# Changes to a minibinder against a fungal GXWXG protein

The target was a GXWXG protein from fungi, or possibly one domain of it.

Target sequence: MIAPEKKFFDLTRVTGHIPEKDVETIFDKLKPVSPSFMIGEWTGGDFDTGHIGHKYLTDMRWAGKAFRSLDDGDPILIYNDKGQRVWNKDWGHASLREMVFRNVTSTSMIYDEKPIFDHFRFITDDMVAGAMESPKMFGTESTYYFYLTRLK

Starting minibinder, 69 residues: MLEEIIKKSAKGPVEVTWDELVEVVRELRKESGDNFYIEYIDGEDRYEFHLRDKKSNKVLVRLSIKKNE

Predicted complex (target, then binder):
Amino acid sequence: MIAPEKKFFDLTRVTGHIPEKDVETIFDKLKPVSPSFMIGEWTGGDFDTGHIGHKYLTDMRWAGKAFRSLDDGDPILIYNDKGQRVWNKDWGHASLREMVFRNVTSTSMIYDEKPIFDHFRFITDDMVAGAMESPKMFGTESTYYFYLTRLK
Amino acid sequence: MLEEIIKKSAKGPVEVTWDELVEVVRELRKESGDNFYIEYIDGEDRYEFHLRDKKSNKVLVRLSIKKNE
């Protein structure tokens, strides 16, 4: 019996295609995180499930997120030409709120000016799983999965 | 906008656009800080959002968004 947190962590090490449903099944079993758990700086990665978000974040050189307080976060950091993490102004800021998503009360990030919700779950003290929904931008039939690793 | 939506939501979920949802959350954040949470309900033909007071669990605002638009 392997805990869902360990299964999700092991998925982050898989290269190549992973069916979205396989990620979803594990994500839905993960433990919640509090909003304060999310404070700090995070690098990120994702999964190749066929979701267009995979190409989109790769093309923009997505570097992760930063949260300074519950109401002051940078959802999209990118790598500049010097390899430095810089805020992407085009994506604005975001806030953190407790949210019930798929019957689990956890923390979600809400963009200040875009109809995008990122739902977080626990993997380790230094990692969270993410599920991004944006029906307006990507339709309602698919969820984009990613993960964040705390910068130390 | 928040006061009108609160009045309407007493009678049932208020239908909004995604942009309006973002605005309502922003307005409630200004008034309540982090004293509310969001119940996100992924229904068959609609998303529903209940913005609830953390202490009482009372529903402050009920919003609905159609999936097929």

The site combined an exposed strand (target R97 to F101), a nonpolar patch (I110, P115, F117 and P135) and surrounding charged residues, including D71, D112, E133 and K136. The starting binder paired its first strand with the exposed strand and laid its second helix across the patch. All structures and binding outcomes described here are computational predictions, not measurements.

## 1. K54L

With K54L introduced, the predicted verdict for binding was impairment. Binder K54, in a loop, had only grazed target E98, and the variant could not be placed on the target with confidence. A positive charge near that glutamate may have been useful, although so faint a contact explains little. The starting design remained the current lead.

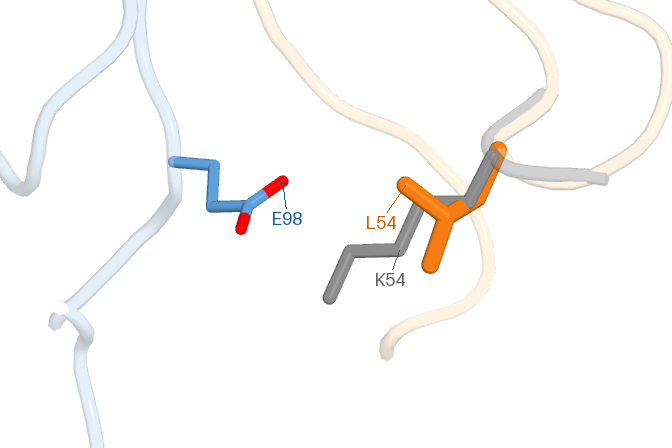
K54L beside target E98, with the old side chain in gray, the new one in orange and target residues in blue. Throughout, dashed lines are the polar contacts of just the one model drawn; a bond that most other predictions lack is treated as absent in the text.

## 2. R26D/R29K

When R26D/R29K was made, predicted binding was poorer. In the binder's second helix, R26 had hydrogen-bonded to the backbone of target D112, while R29 had formed salt bridges with D71 and D112 and a hydrogen bond with S95. The variant had no reliable pose. Aspartate may have been repelled by this acidic area, and lysine offers fewer hydrogen bonds than arginine, but the two effects could not be separated. Neither change was kept.

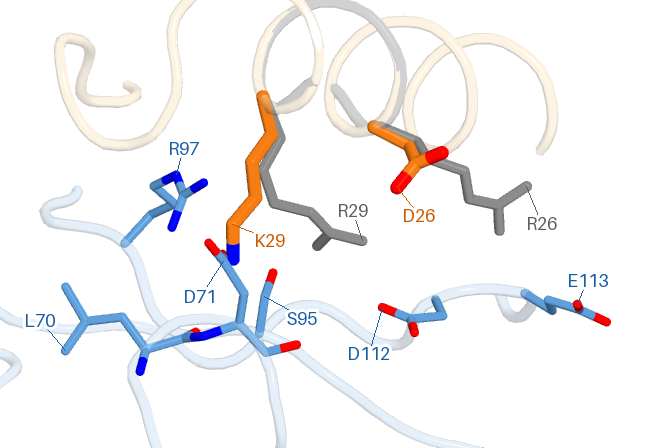
R26D/R29K laid onto the earlier design's pose, near target D71, S95, R97 and D112.

## 3. Y47K

The Y47K variant was predicted to bind the target far better. Binder Y47, in the second strand, had rested against target P135 and T140, whereas lysine made only light contact with E133, P135 and E141. A flexible, positive side chain plausibly suited the two glutamates better than an aromatic ring did. Binder F36 also gained a backbone hydrogen bond to target R97, while binder D34 drew away from target L70. This variant became the current lead.

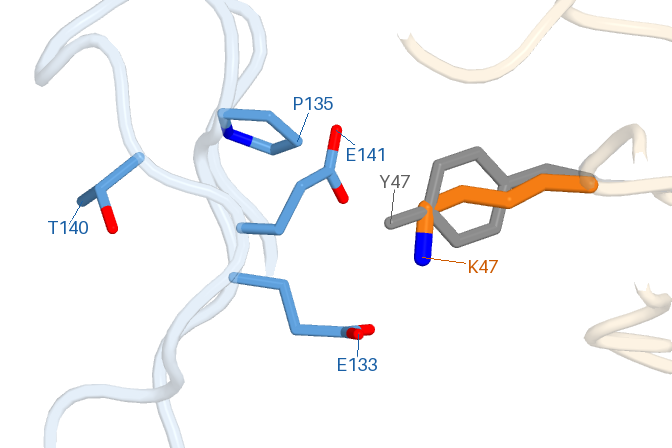
Y47K with target E133, P135, T140 and E141.

## 4. Y40R

For Y40R, the computed verdict was essentially no change in binding. Binder Y40, in the first strand, had lain against target M99, F101, H119 and E133 and hydrogen-bonded to E133. Arginine lost H119 but formed a salt bridge with E133, and the backbone pairing with target V100 persisted. Binder D42 also ceased to sit near the like-charged E133. The electrostatic gains may have merely offset the loss of the ring, and the change was not retained here.

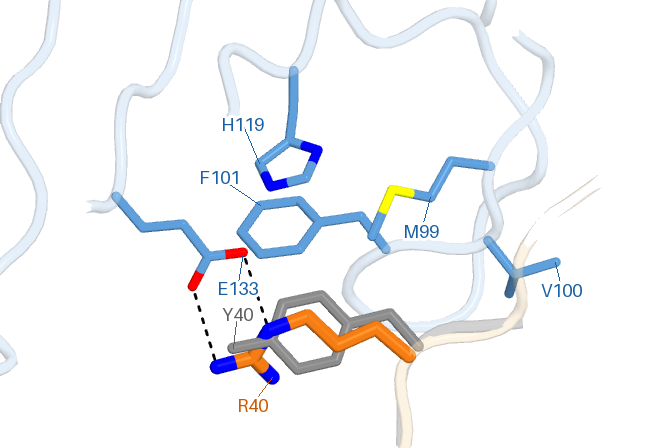
Y40R with target M99, V100, F101, H119 and E133.

## 5. R29M/I38V

With R29M/I38V, binding was expected to be far poorer. Methionine could not reproduce the polar bonds of binder R29 with target D71, S95 and D112. Valine shortened binder I38, which had contacted target R97 and M99 while its backbone paired with E98 and V100. No dependable pose emerged, and either change or both could have been responsible. The current lead stood.

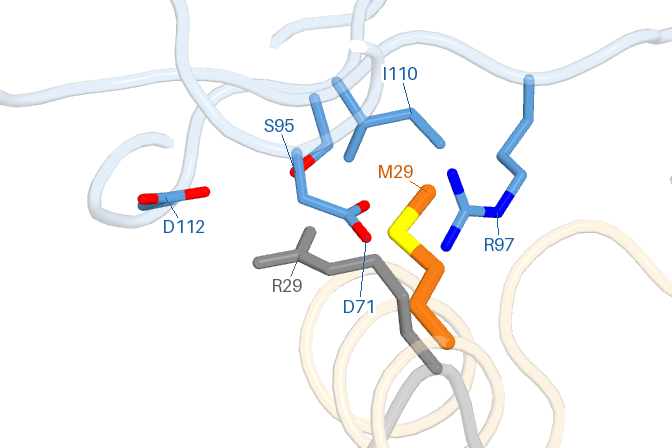
R29M near target D71, S95, R97, I110 and D112.

## 6. R29A

The R29A variant bound the target worse in the prediction. Alanine gave up the arginine's salt bridges and its hydrogen bond to target S95, and only brushed R97. Binder R26 gained a salt bridge with target D112, but further along the helix D19 lost its own with target K136. This single change suggested that polar bonds from position 29 helped seat the helix. It was discarded.

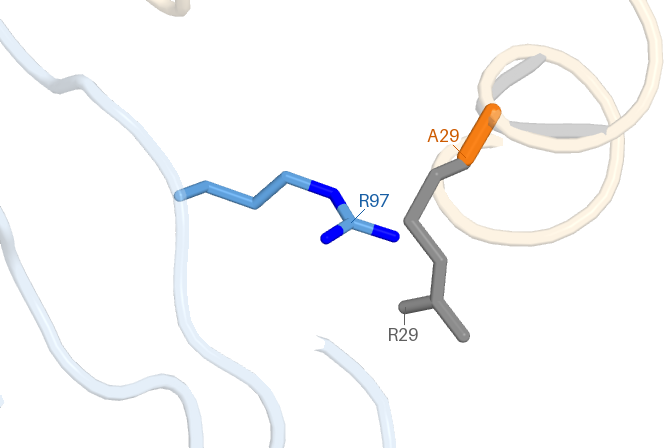
R29A near target R97, with the old binder laid onto the new pose.

## 7. E39D/N68L

For E39D/N68L, the predicted verdict was a large improvement. Binder E39, in the first strand, had leaned on target V100, which the shorter aspartate hardly reached. Near the binder's C terminus, N68 had made no consistent contact. Leucine there settled against target P135, G139, T140 and E141, with a backbone hydrogen bond to E141, and neighboring binder K67 also met E141.

The new contacts suggest that leucine anchored a loose tail, though neither change was tested alone. Both were carried into the current lead.

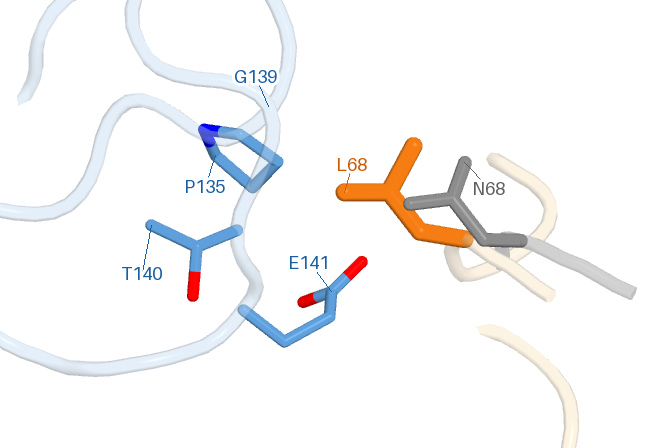
N68L with target P135, G139, T140 and E141.

## 8. Y40R

When Y40R was made in this background, binding was expected to be better. Binder R40 contacted target V100 and F101 and formed a salt bridge with E133, giving up the tyrosine's contacts with M99 and H119 and its backbone pairing with V100. Binder F36 regained a backbone hydrogen bond to target R97 that had been lost with E39D/N68L, and binder D42 again ceased to lie near target E133.

The same change had been neutral in variant 4, so its value apparently depended on the rest of the binder. It joined the current lead.

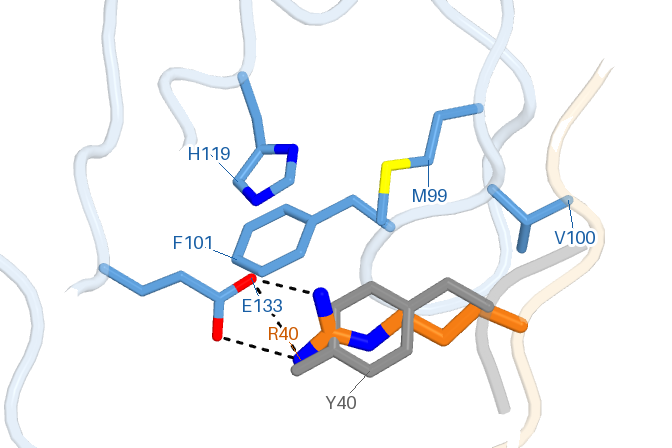
Y40R in the E39D/Y47K/N68L background, with target M99, V100, F101, H119 and E133.

## 9. R29Y

The R29Y variant was computed to bind the target worse. Tyrosine lay against target R97 but made none of the arginine's bonds with D71, S95 or D112. Binder G33 also lost its backbone hydrogen bond to R97. Bulk alone seemed a poor substitute for well-placed polar groups, and R29 was kept.

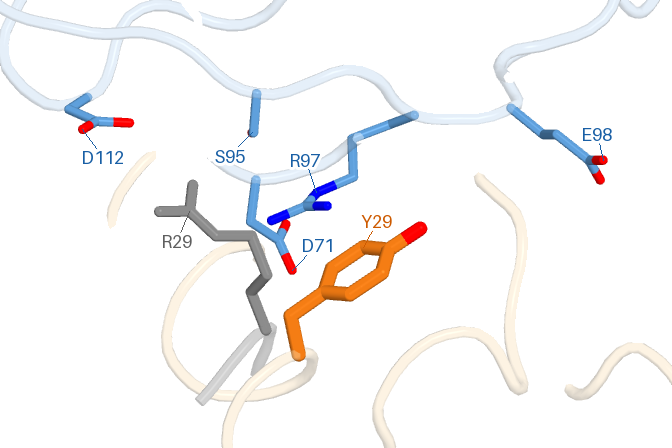
R29Y with target D71, S95, R97, E98 and D112.

## 10. L21I

With L21I introduced, the modelled verdict was no appreciable change in binding. Both side chains reached from the binder's second helix to target F117, which apparently accepted either shape of aliphatic partner. Elsewhere, binder R40 traded contact with target F101 for M99. The current lead kept L21.

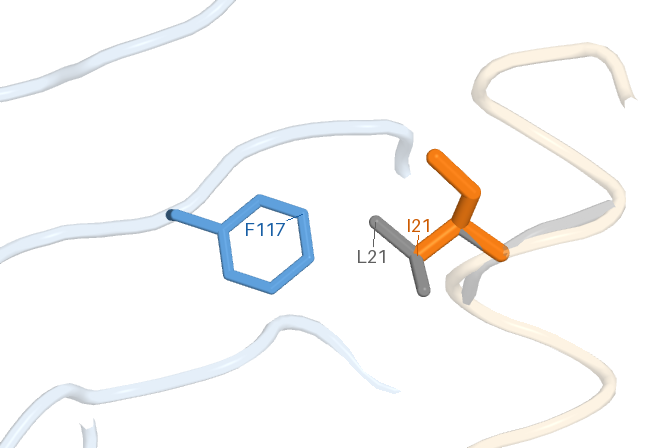
L21I against target F117.

## 11. D34N

When D34N was made, predicted binding was comparable. Binder D34, in the loop before the first strand, had skimmed target L70 and R97. Asparagine did likewise and also came lightly against D71. The charge probably mattered little at such a peripheral position, and the change was not adopted.

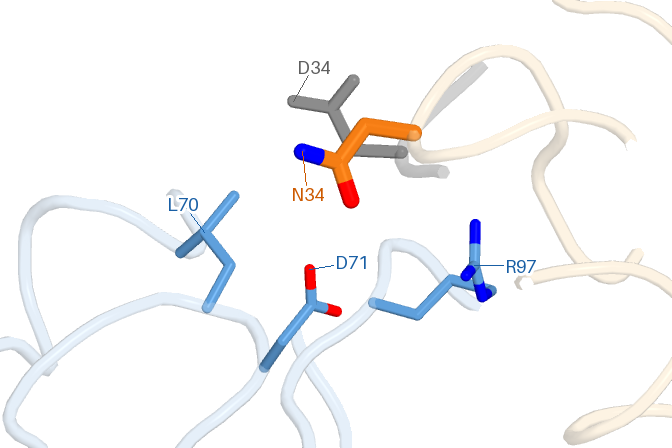
D34N near target L70, D71 and R97.

## 12. R40Y/L68H

The R40Y/L68H variant was predicted to bind the target far worse. Binder Y40 recovered its earlier contacts with target M99, V100 and H119, and a hydrogen bond replaced the salt bridge with E133. The more polar histidine at binder position 68 made no lasting contact, and K67 left target E141.

Tyrosine had already been the poorer option in variant 8, and release of the tail probably added to the cost, although L68H was not tested alone. The current lead was unchanged.

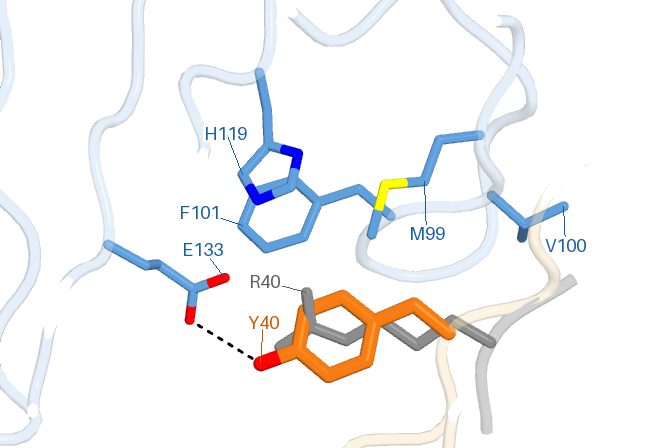
R40Y with target M99, V100, F101, H119 and E133.

## 13. R40T

For R40T, the predicted verdict was little or no change in binding. Threonine hydrogen-bonded to the backbone of target V100 but lacked the arginine's contact with F101 and salt bridge with E133. Binder K47 also lost a salt bridge it had by then formed with target E141.

The contacts did not readily explain why these losses were tolerated. A positive charge at binder position 40 appeared dispensable, so the gain in variant 8 may have owed something to removing tyrosine. R40 stayed in the current lead.

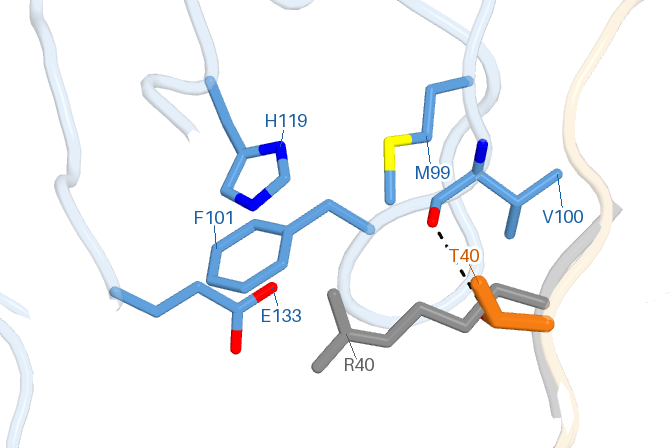
R40T with target M99, V100, F101, H119 and E133.

## 14. L68F

With L68F, binding was expected to be poorer. Phenylalanine kept the binder tail against target G139, T140 and E141, backbone hydrogen bond included, but lost P135. Binder K67 no longer met E141, and binder K47 lost its salt bridge with target E133. The larger, flat ring probably fitted this spot less well than leucine, which was retained.

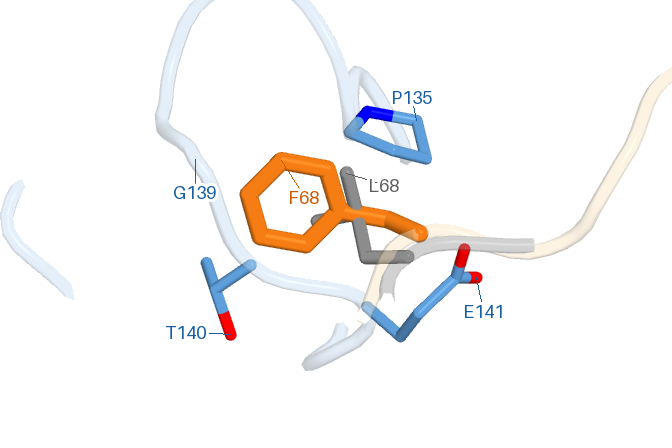
L68F with target P135, G139, T140 and E141.

## 15. R29N

The R29N variant was predicted to bind the target about as well as the current lead. Asparagine lost the salt bridges with target D71 and D112, but kept a hydrogen bond to S95 and added one to R97, whose positive charge had been close to the arginine's. Binder F36 lost its backbone hydrogen bond to R97.

Since alanine and tyrosine had both lacked the S95 bond and fared worse, hydrogen bonding may have mattered more than charge at this position. The change was not carried forward.

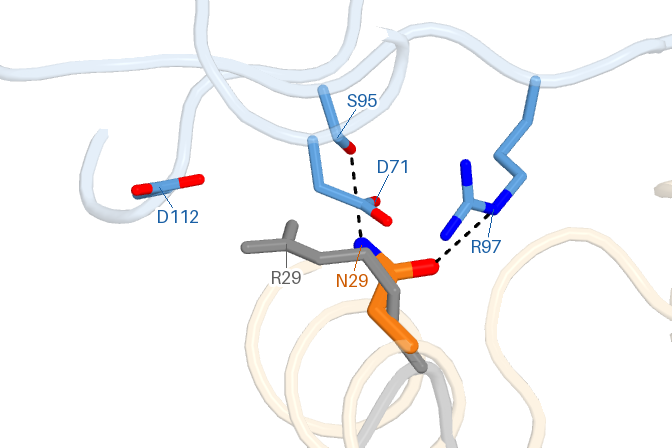
R29N with target D71, S95, R97 and D112.

## 16. E48Y

With E48Y introduced, the computed verdict was no real change in binding. Neither side chain at this position in the binder's second strand engaged the target consistently, which likely explains the indifference. Binder R40 gained a contact with target M99 without evident benefit. The current lead kept E48.

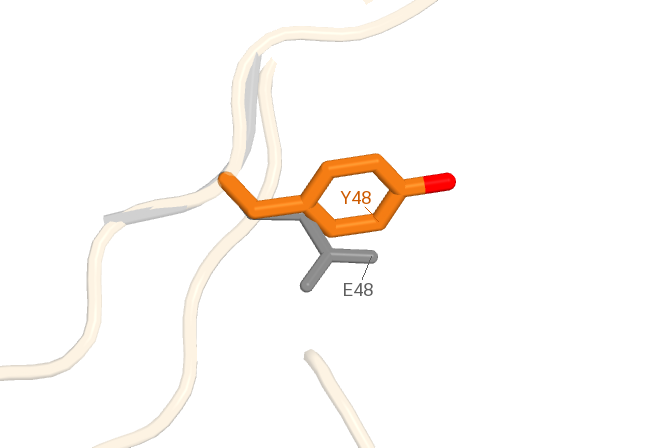
E48Y, with no target residue close enough to be drawn.

## 17. D19H

When D19H was made, predicted binding was far poorer. Binder D19, in the second helix, had rested against target P115 and formed a salt bridge with K136. Histidine made only glancing contact with target D112 and E113, and the pose shifted. Binder W18 moved from target P135 and K136 toward I110, Y111 and K114, and binder L21 left target F117. The salt bridge may therefore have helped hold the helix in register over the nonpolar patch. The change was rejected.

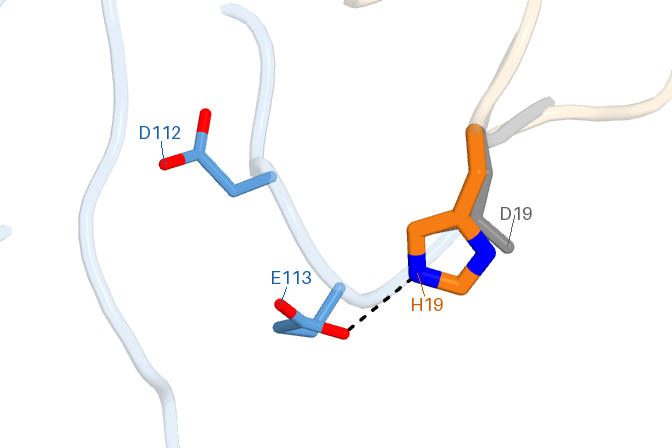
D19H near target D112 and E113, with the old binder laid onto the new pose.

## Final design

The best design overall was variant 8, carrying E39D/Y40R/Y47K/N68L. It was predicted to bind far better than the starting design, with a confidently modelled interface.

Final sequence: MLEEIIKKSAKGPVEVTWDELVEVVRELRKESGDNFYIDRIDGEDRKEFHLRDKKSNKVLVRLSIKKLE

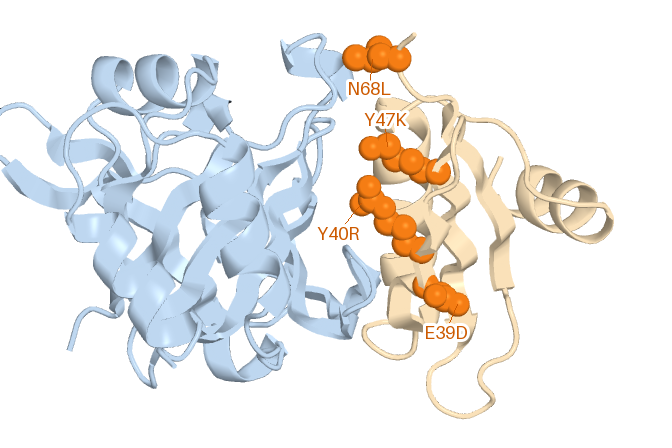
The final complex, with the target in pale blue, the binder in pale orange and side chains that differ from the start as orange spheres.

## What the predictions favor

The modelled interface rested on a binder strand and helix. The backbone of binder I38 paired with target E98 and V100, while binder W18, L21 and V22 covered target F117, with isoleucine equally acceptable at position 21.

Around this core, the predictions favored aspartate at binder position 19, facing target K136, and a side chain at 29 able to hydrogen-bond to target S95, either arginine or asparagine. They favored lysine at 47, near target E133 and E141, and leucine at 68, against target P135 and the G139 to E141 loop. Lysine was preferred at 54, near target E98. Once the tail was anchored, arginine at 40 was preferred to tyrosine, and threonine did about as well as arginine. Binder positions 34 and 48 tolerated the changes tried.

The predictions argued against histidine at binder position 19, alanine or tyrosine at 29, tyrosine at 47, leucine at 54 and phenylalanine at 68. R26D/R29K, R29M/I38V and R40Y/L68H were disfavored as pairs. Overall, the predictions favored compact aliphatic packing at the tail and matched charges or hydrogen bonds around the target's nonpolar patch.